The starting design is a 92-residue, three-helix minibinder that lays its first helix across the target, a DUF4240 domain-containing protein from Flavobacteriaceae. Every structure and binding outcome here is a model's prediction, not a measurement.

Target: MRDIINTYIKTEDSAVLKKFKYQKNNQWDDTYWDRSELIFELYNDFDSTHKALIKWLINEEMKGIEIELPTETLQVCAYMIYKIMDMSDIYDLFNIKFGAGTDLQCAIDTELIFGLDKERTKKYLKENPSEESNEILDCIKHYESFKTAVYRSREEYITYFETRRINMLKTDFEDVKDYLKK

Starting design: SIAEGHEAVQDLAVDLNSGWKMGVHIVRAKARKKGGKKAEEEAEAEAKRIKKVYADLVQQVLDAGDATPDPDTDTVAPFRDEFENLRDRLYS

Co-folded model of the target and the binder:
């Protein structure tokens, strides 16, 4: 599995990813388990050189929303982008949380929308005006309107995800696998 | 403690999302094993029911969290109890 990752990074040849491409078949995805294995292997050791691969995986995972595929691995991918992000990745994170209806809105944590830092993100969006930038700004203002909500800082969220959320996601993933993969 | 209150709402919402998706696919897998058009139609009808029940529960959890100044495990406990009962009935 790690050999496939290293080959893709070295060559940028998407042909090595063929066995992980979403394949809808009778309300399931024939490659979902292989792609999930790749995602968890990548989580064990990833950095900014893997960003293009993680985005490719997100695009394949998002296709599964149409058949209600489990989203634990997509949540891991979203976290990986968040961990290695630059400011311009905020648009991809916003699209993951909100771009596929309500399925992911609950599953993708609000802290990801704040990016590297809530105030820096707002400044970046104001300095790069667009319809999408305004939507994200309005979203951040909406979360700020919850006077009693206390959202984690980036460091607090990374600690939370890597010590707690990832273990919940792995447990849920294995439960789904035990029931479905006969 | 602030993280714990925030975590309790988030953790249950994640579990609910996972639970209904697993329920949908269990029902579909049973229909594929049984075979036939009627079994598939019954499975999709049940999948729609499962999706609605869990979606309504997710919204209730989020509403309770948003309405509570300092949500914690007690805030979400009734909804976790309801989730576990639904899950047990579905997977039994």
């Amino acid at each position: 599995m790690r050999d496939i990752i290293n080959t893709y990074i070295k060559t940028e040849d998407s042909a090595v990813l063929k066995k992980f491409k979403y394949q809808k078949n009778n309300q399931w995805d024939d490659t979902y388990w292989d792609r999930s294995e790749l995602i968890f292997e990548l989580y064990n050791d990833f950095d900014s050189t893997h960003k293009a691969l993680i985005k490719w995986l997100i695009n394949e995972e998002m296709k599964g929303i149409e058949i209600e595929l489990p989203t634990e691995t997509l949540q891991v991918c979203a976290y990986m982008i968040y961990k290695i992000m630059d400011m311009s990745d905020i648009y991809d994170l916003f699209n993951i949380k909100f771009g596929a209806g309500t399925d992911l809105q609950c599953a993708i944590d609000t802290e990801l929308i704040f990016g590297l830092d809530k105030e820096r993100t707002k400044k970046y969006l104001k300095e790069n005006p667009s319809e999408e930038s305004n939507e994200i700004l309005d979203c951040i203002k909406h979360y700020e309107s919850f006077k009693t909500a206390v959202y984690r800082s980036r460091e607090e969220y990374i600690t939370y995800f890597e010590t707690r959320r990832i273990n919940m996601l792995k447990t849920d993933f294995e439960d789904v696998k035990d029931y479905l993969k006969k | 403690s602030i993280a714990e209150g925030h975590e309790a709402v988030q953790d249950l919402a994640v579990d609910l999302n996972s639970g209904w998706k697993m329920g949908v696919h269990i029902v579909r897998a049973k229909a594929r094993k049984k075979g036939g058009k009627k079994a598939e139609e019954e499975a999709e009808a049940e999948a729609k029911r499962i999706k609605k029940v869990y979606a309504d529960l997710v919204q209730q959890v989020l509403d309770a969290g948003d309405a509570t100044p300092d949500p914690d495990t007690d805030t979400v406990a009734p909804f976790r109890d309801e989730f576990e009962n639904l899950r047990d009935r579905l997977y039994s």

Early in that helix, the binder's Glu7 and Asp11 form salt bridges with the target's Arg164. Farther along, binder Lys21 rests on target Pro70 and Thr71, His25 on Trp28 and Leu180, and Ile26 on Tyr179. The second and third helices add smaller contacts. All replacements are in the binder, and each trial is compared with the incumbent, the best design so far.

## Trial 1

Q: What do Asp11→Glu, Lys21→Tyr and His25→Asn do in the first helix?

A: Predicted affinity rises, and this becomes the incumbent. The longer Glu11 keeps its bonds to the target's Tyr160 and Arg164 and now also packs against that arginine. Tyr21 gives up a salt bridge to target Asp103 but lies along Glu68 through Thr71, while Asn25 stays against Trp28 and Leu180. Broader packing may help, though the credit cannot be divided.

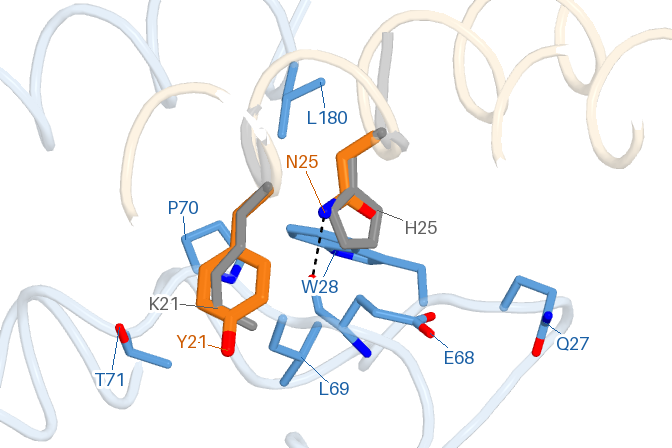
His25→Asn and Lys21→Tyr near target Trp28, Glu68, Pro70 and Leu180, with old side chains gray, new ones orange and target residues blue. In every panel, a dashed line is a polar contact in that particular model; a bond that most other predictions lack is treated as absent in the text.

## Trial 2

Q: How do Glu7→Val and Arg32→Met in the first helix fare with Leu62→Phe in the second?

A: Predicted binding is sharply reduced, and the model cannot place the binder reliably. Valine cannot make Glu7's salt bridges to the target's Arg152 and Arg164, a plausible cause. The other replacements alter side chains that touched target Asn26 and Cys106.

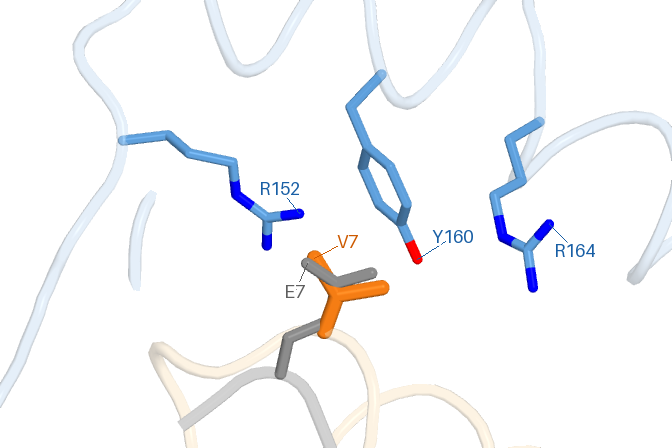
Glu7→Val beside target Arg152, Tyr160 and Arg164.

## Trial 3

Q: What about Ser1→Leu at the N-terminus, Ile26→Leu in the first helix and Glu44→Arg in the second?

A: The set is predicted to be very damaging. The binder adopts a different pose, in which Leu26 only grazes the target's Tyr179, where isoleucine packed. Positions 1 and 44 lose contacts that were already faint. Side-chain shape at 26 may matter even when size is unchanged.

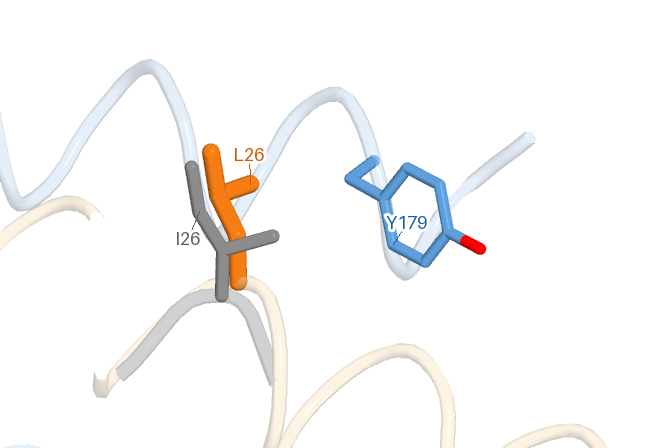
Ile26→Leu near target Tyr179, with the old binder laid onto the new pose.

## Trial 4

Q: What follows from Ile2→Glu, Glu11→Ala and Arg32→Asn, spread along the first helix?

A: Predicted affinity falls steeply, with no dependable pose. Alanine removes the carboxylate that bonded to the target's Tyr160 and Arg164, and Glu2 puts a charge where isoleucine met target Phe146. Either could hurt, as could the shorter side chain at 32.

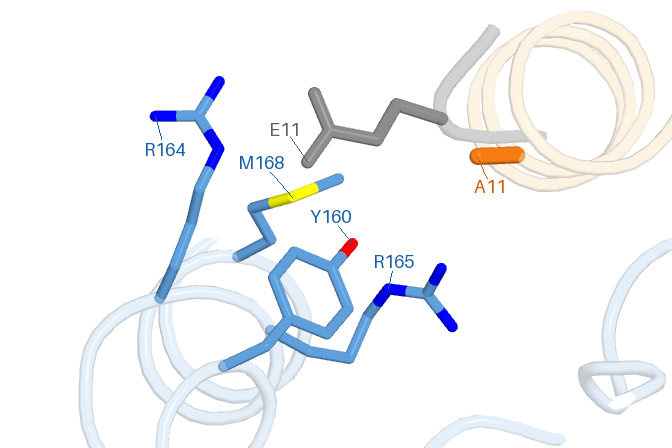
Glu11→Ala near target Tyr160, Arg164 and Met168, with the variant laid onto the earlier design's pose.

## Trial 5

Q: How does the middle of the first helix take Tyr21→Phe and Val24→Asn?

A: Predicted binding is greatly reduced, and the binder's placement becomes uncertain. Phenylalanine retains the ring that lay along the target's Glu68 through Thr71, and Val24 hardly reached Glu68, so contacts explain little. Asparagine's weak preference for helices might contribute.

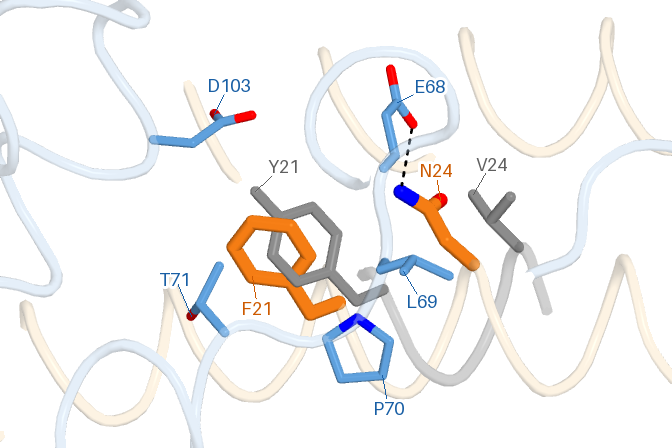
Tyr21→Phe and Val24→Asn beside target Glu68 through Thr71 and Asp103.

## Trial 6

Q: What happens with Ile2→Val and Glu11→Asp in the first helix, plus Arg87→Pro in the third?

A: Predicted affinity drops a long way, and no trustworthy pose emerges. Proline tends to break helices and also removes Arg87's salt bridge to the target's Asp175, making it the main suspect. Valine offers target Phe146 less surface, while Asp11 already reached Arg164 in the starting design.

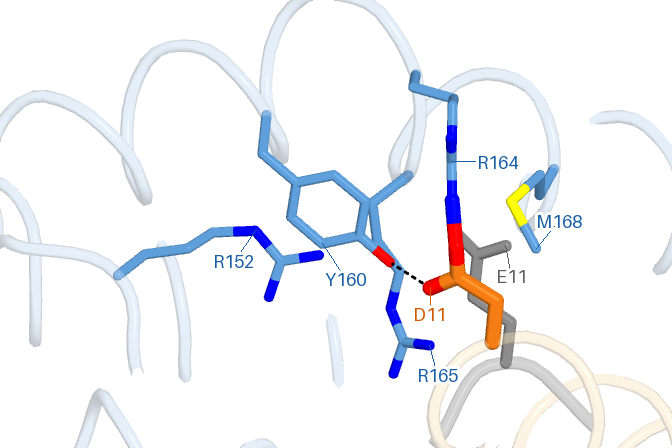
Glu11→Asp near target Tyr160, Arg164 and Met168.

## Trial 7

Q: What comes of Asn17→His and Asn25→Phe, both in the first helix?

A: The pair is predicted to be advantageous and is carried forward. Phe25 keeps the contacts with the target's Trp28 and Leu180 and extends to Tyr32, Trp33, Leu69, Pro70 and Val176. Filling this hydrophobic pocket likely outweighs losing Asn25's hydrogen bond to the target backbone. His17 keeps a bond to the backbone of target Asp103 but loses one to Thr71.

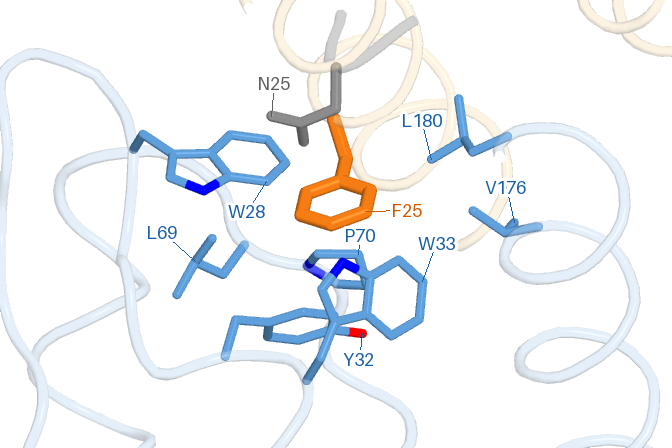
Asn25→Phe among target Trp28, Tyr32, Trp33, Leu69, Pro70, Val176 and Leu180.

## Trial 8

Q: How about Ser1→Asp at the N-terminus, Arg32→Phe in the first helix and Tyr91→Arg in the third?

A: Predicted binding is heavily reduced, leaving the pose unresolved. Arg32 had a salt bridge to the target's Asp30, which phenylalanine cannot form. Tyr91 lay against target Val176 and Tyr179, a surface that probably suits a ring better than a charge. Ser1 made only glancing contact.

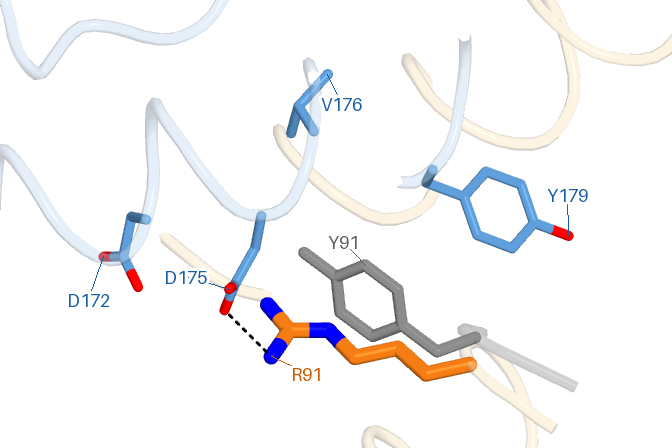
Tyr91→Arg near target Asp175, Val176 and Tyr179.

## Trial 9

Q: What is the effect of Lys30→Tyr in the first helix with Tyr91→Leu in the third?

A: Predicted affinity falls. Tyr30 packs against the target's Tyr179 and Leu180 but lacks lysine's hydrogen bond to Tyr179. Leu91 still meets Tyr179 but not Val176, and binder Met22 loses touch with target Pro70 and Glu72. The new packing apparently fails to repay these losses.

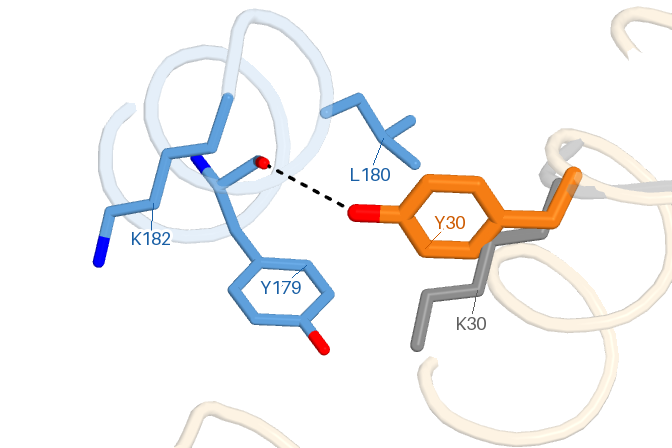
Lys30→Tyr beside target Tyr179, Leu180 and Lys182.

## Trial 10

Q: Where do Tyr21→Met and Ala29→Leu, both in the first helix, lead?

A: They are predicted to be severely damaging, and the model finds no convincing placement. Ala29 sits against the target's Trp28 and Leu180, where leucine may not fit. Methionine also lacks the ring and hydroxyl with which Tyr21 covered target Pro70 and hydrogen-bonded to Asp103.

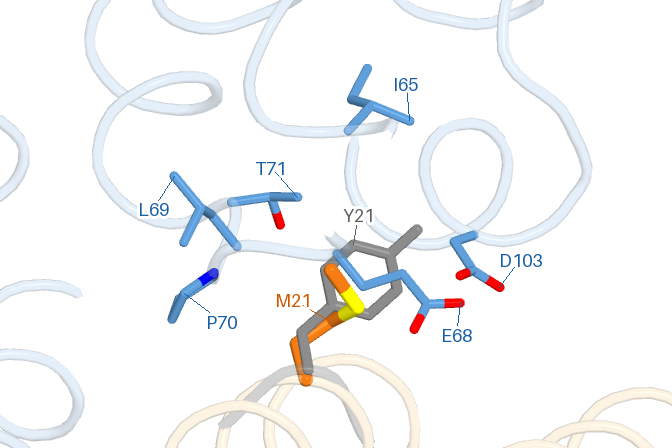
Tyr21→Met near target Glu68, Pro70, Thr71 and Asp103.

## Trial 11

Q: What results from Glu11→Lys in the first helix and Lys51→Met in the second?

A: Predicted binding is much reduced. Met51 still touches the target's Glu68 but forfeits the salt bridge. Glu11 only brushed target Arg164 in this incumbent, and Lys11 finds no stable partner, perhaps repelled by that arginine. Binder Gly5 and His6 also lose hydrogen bonds to the target backbone.

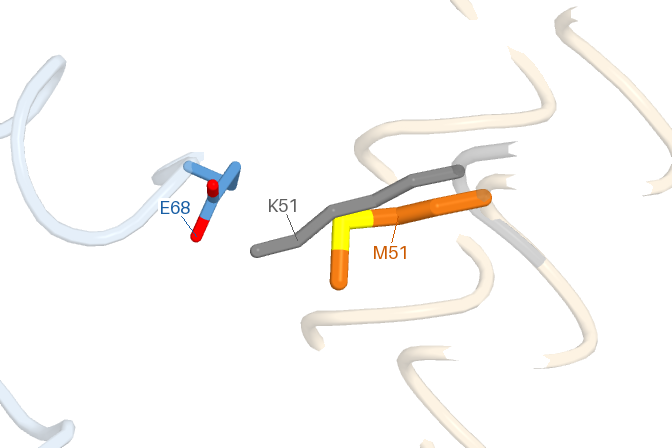
Lys51→Met beside target Glu68.

## Trial 12

Q: How do the first-helix neighbors Tyr21→Leu and Met22→Arg fare?

A: Predicted binding is improved, giving a new incumbent. Arg22 forms a salt bridge with the target's Asp172 while staying against Val176, and a positive charge plausibly suits this acidic spot. Leu21 covers less than tyrosine but retains target Glu68 and Pro70. In this pairing, position 21 needs neither a ring nor a hydroxyl.

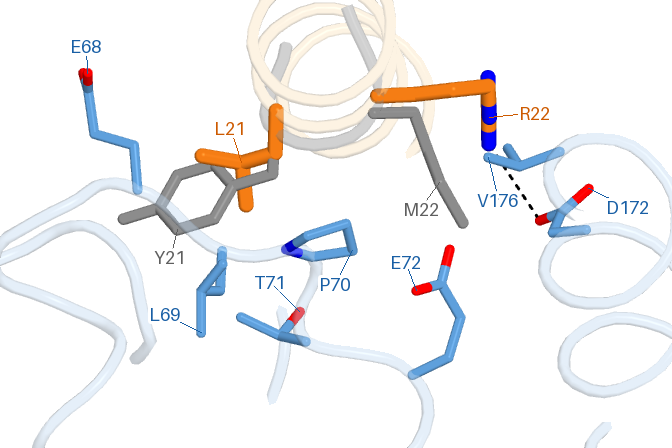
Tyr21→Leu and Met22→Arg near target Glu68, Pro70, Glu72, Asp172 and Val176.

## Trial 13

Q: What do Arg49→Glu in the second helix, Thr75→Val in the following loop and Phe79→His in the third helix do?

A: Predicted affinity falls. None of these positions has a lasting contact with the target before or after, so the interface offers no explanation. An effect on the binder's own fold is possible.

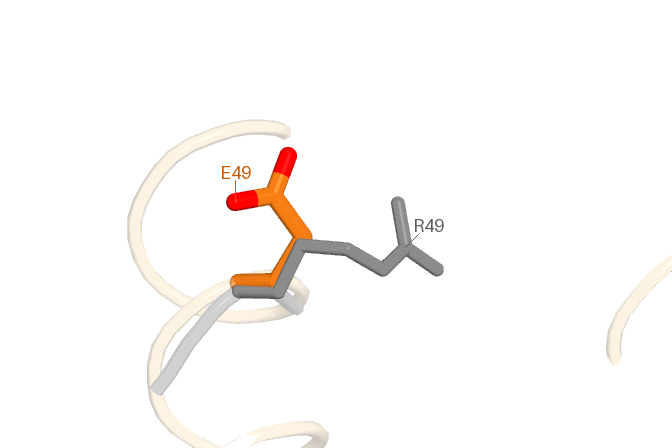
Arg49→Glu, with no target residue close enough to be drawn.

## Trial 14

Q: What happens with Ile26→Ala, Arg28→Met and Arg32→Val, late in the first helix?

A: The combination is predicted to be highly damaging, with no reliable pose. Alanine removes most of the side chain that met the target's Val176 and Tyr179. Methionine cannot reproduce Arg28's bonds to target Glu68 and the Ile67 backbone, nor valine Arg32's bridge to Asp30. The losses may well add up.

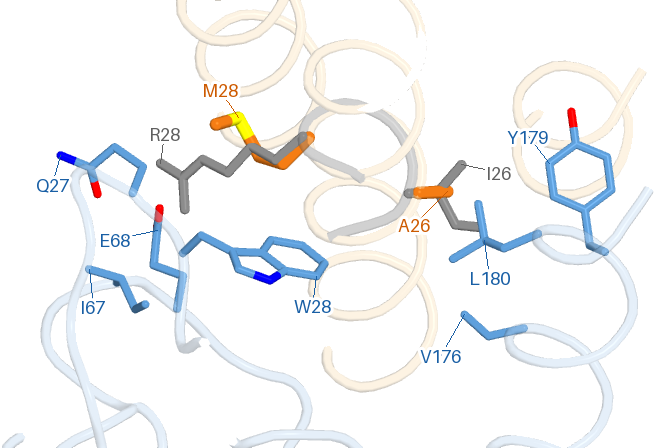
Arg28→Met and Ile26→Ala near target Ile67, Glu68, Val176 and Tyr179, with the variant laid onto the earlier design's pose.

## Trial 15

Q: What about Phe25→Ile in the first helix and Arg87→Lys in the third?

A: Predicted affinity falls sharply. The pose shifts, and Ile25 no longer reaches the target's Tyr32, Trp33 or Leu69, suggesting that hydrophobicity alone is not enough for this pocket. Lys87, though still positive, loses the salt bridge to target Asp175 and may share the blame.

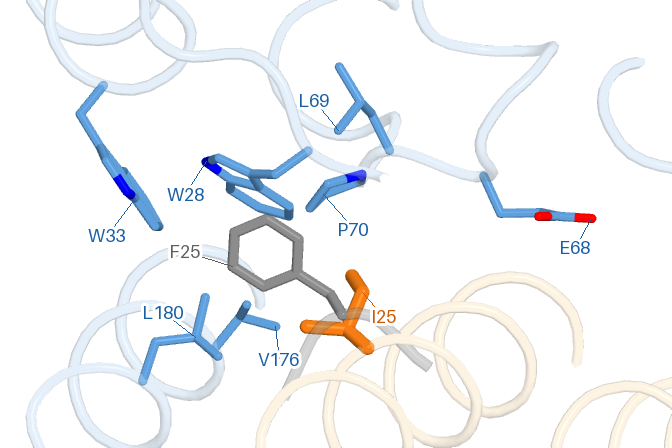
Phe25→Ile among target Trp28, Trp33, Leu69, Pro70, Val176 and Leu180.

## Trial 16

Q: How does the first helix respond to His17→Asn, Trp20→Ala and Arg32→Lys?

A: Predicted affinity rises, and all three are kept. Asn17 stays against the target's Asp103 without histidine's hydrogen bond, Ala20 gives up a marginal touch on Glu68, and Lys32 retains Trp28 but loses the Asp30 salt bridge. These losses do not explain the gain. Removing tryptophan's bulk may permit the accompanying shift in pose, in which binder Ile2 meets target Thr148 and Arg22 packs against Asp172.

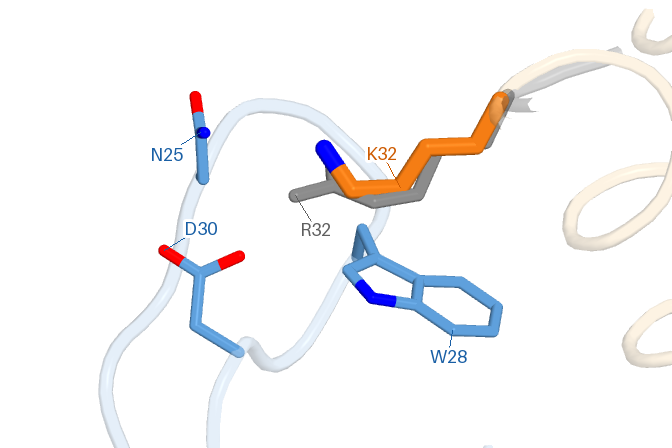
Arg32→Lys near target Asn25, Trp28 and Asp30.

## Trial 17

Q: What does Phe79→His in the third helix do alone?

A: Predicted binding is improved, and the replacement stays. Neither side chain holds a contact with the target, so the effect is presumably indirect: binder Glu7 and Gln10 gain contacts with target Arg152, and Glu11 a hydrogen bond to Tyr160. The same replacement appeared in trial 13, where its companions or the earlier background may have masked a benefit.

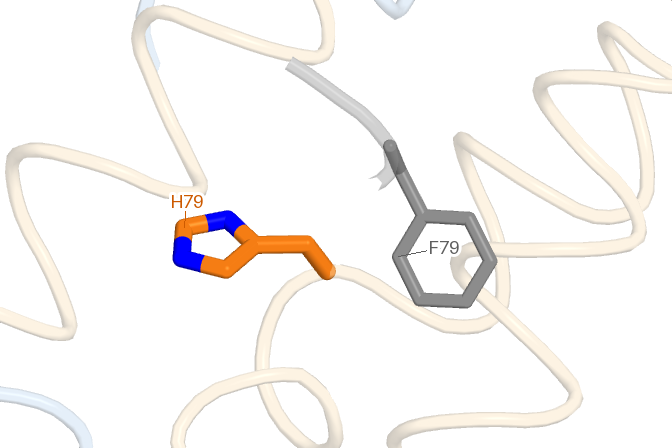
Phe79→His, with the old binder laid onto the new pose and no target residue close enough to be drawn.

## Trial 18

Q: What comes of Arg28→His in the first helix and Ala77→Val in the third?

A: Predicted binding is greatly reduced. His28 still touches the target's Gln27 but loses the Glu68 salt bridge and the Ile67 backbone bond, probably because histidine is shorter and mostly uncharged. Val77, although larger than alanine, makes less contact with target Phe146.

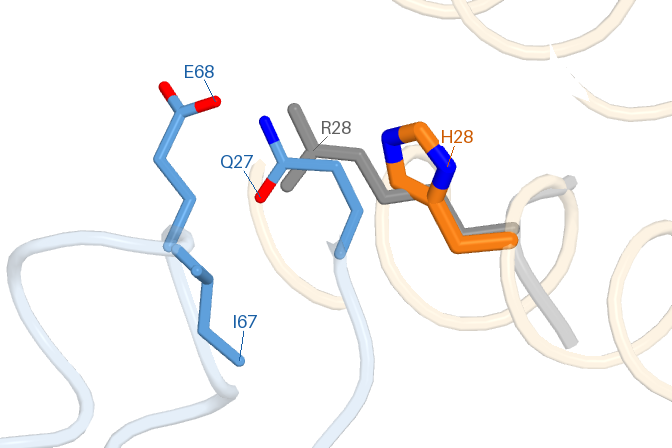
Arg28→His beside target Gln27, Ile67 and Glu68.

## The final design

The best design is the one from trial 17, with a confidently modelled interface and far better predicted binding than the start. It carries Asp11→Glu, Trp20→Ala, Lys21→Leu, Met22→Arg, His25→Phe, Arg32→Lys and Phe79→His.

Final design: SIAEGHEAVQELAVDLNSGALRGVFIVRAKAKKKGGKKAEEEAEAEAKRIKKVYADLVQQVLDAGDATPDPDTDTVAPHRDEFENLRDRLYS

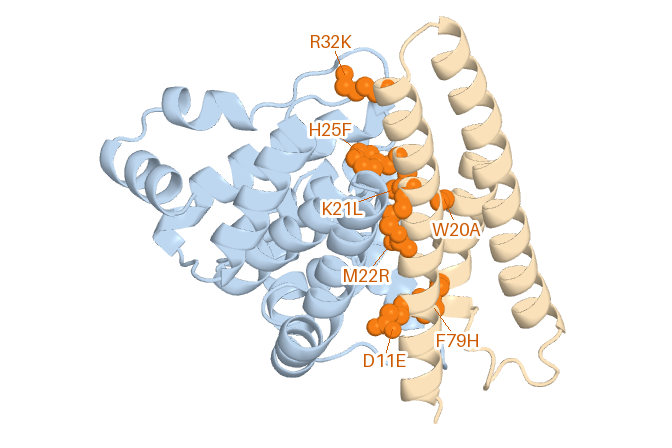
The whole final complex, with the target pale blue, the binder pale orange and side chains that differ from the start as orange spheres.

## What this target wants

Most replacements were tested in groups, so individual preferences are inferences. The predictions favor a first helix with a large aromatic side chain at binder position 25, filling the target pocket lined by Trp28, Tyr32, Trp33 and Leu180. Around it, they favor leucine at 21 against target Pro70, isoleucine at 26 against Tyr179 and a small residue at 29.

The favored charges complement the target's. Binder Glu7 and Glu11 face target Arg152 and Arg164. Binder Arg22 pairs with target Glu72 and Asp172, and binder Arg28 and Lys51 with target Glu68. Binder Lys30 supplies a hydrogen bond to target Tyr179.

In the final model the third helix also contributes, with binder Ala77 and Pro78 against target Phe146, Glu82 paired with Lys97, and Arg89 with Asp103. Histidine is favored over phenylalanine at binder position 79, despite making no steady contact.

The predictions argue against removing or reversing the first helix's paired charges at 7, 11 and 28, shrinking the side chains at 25 or 26, enlarging the alanines at 29 and 77, and putting proline late in the third helix.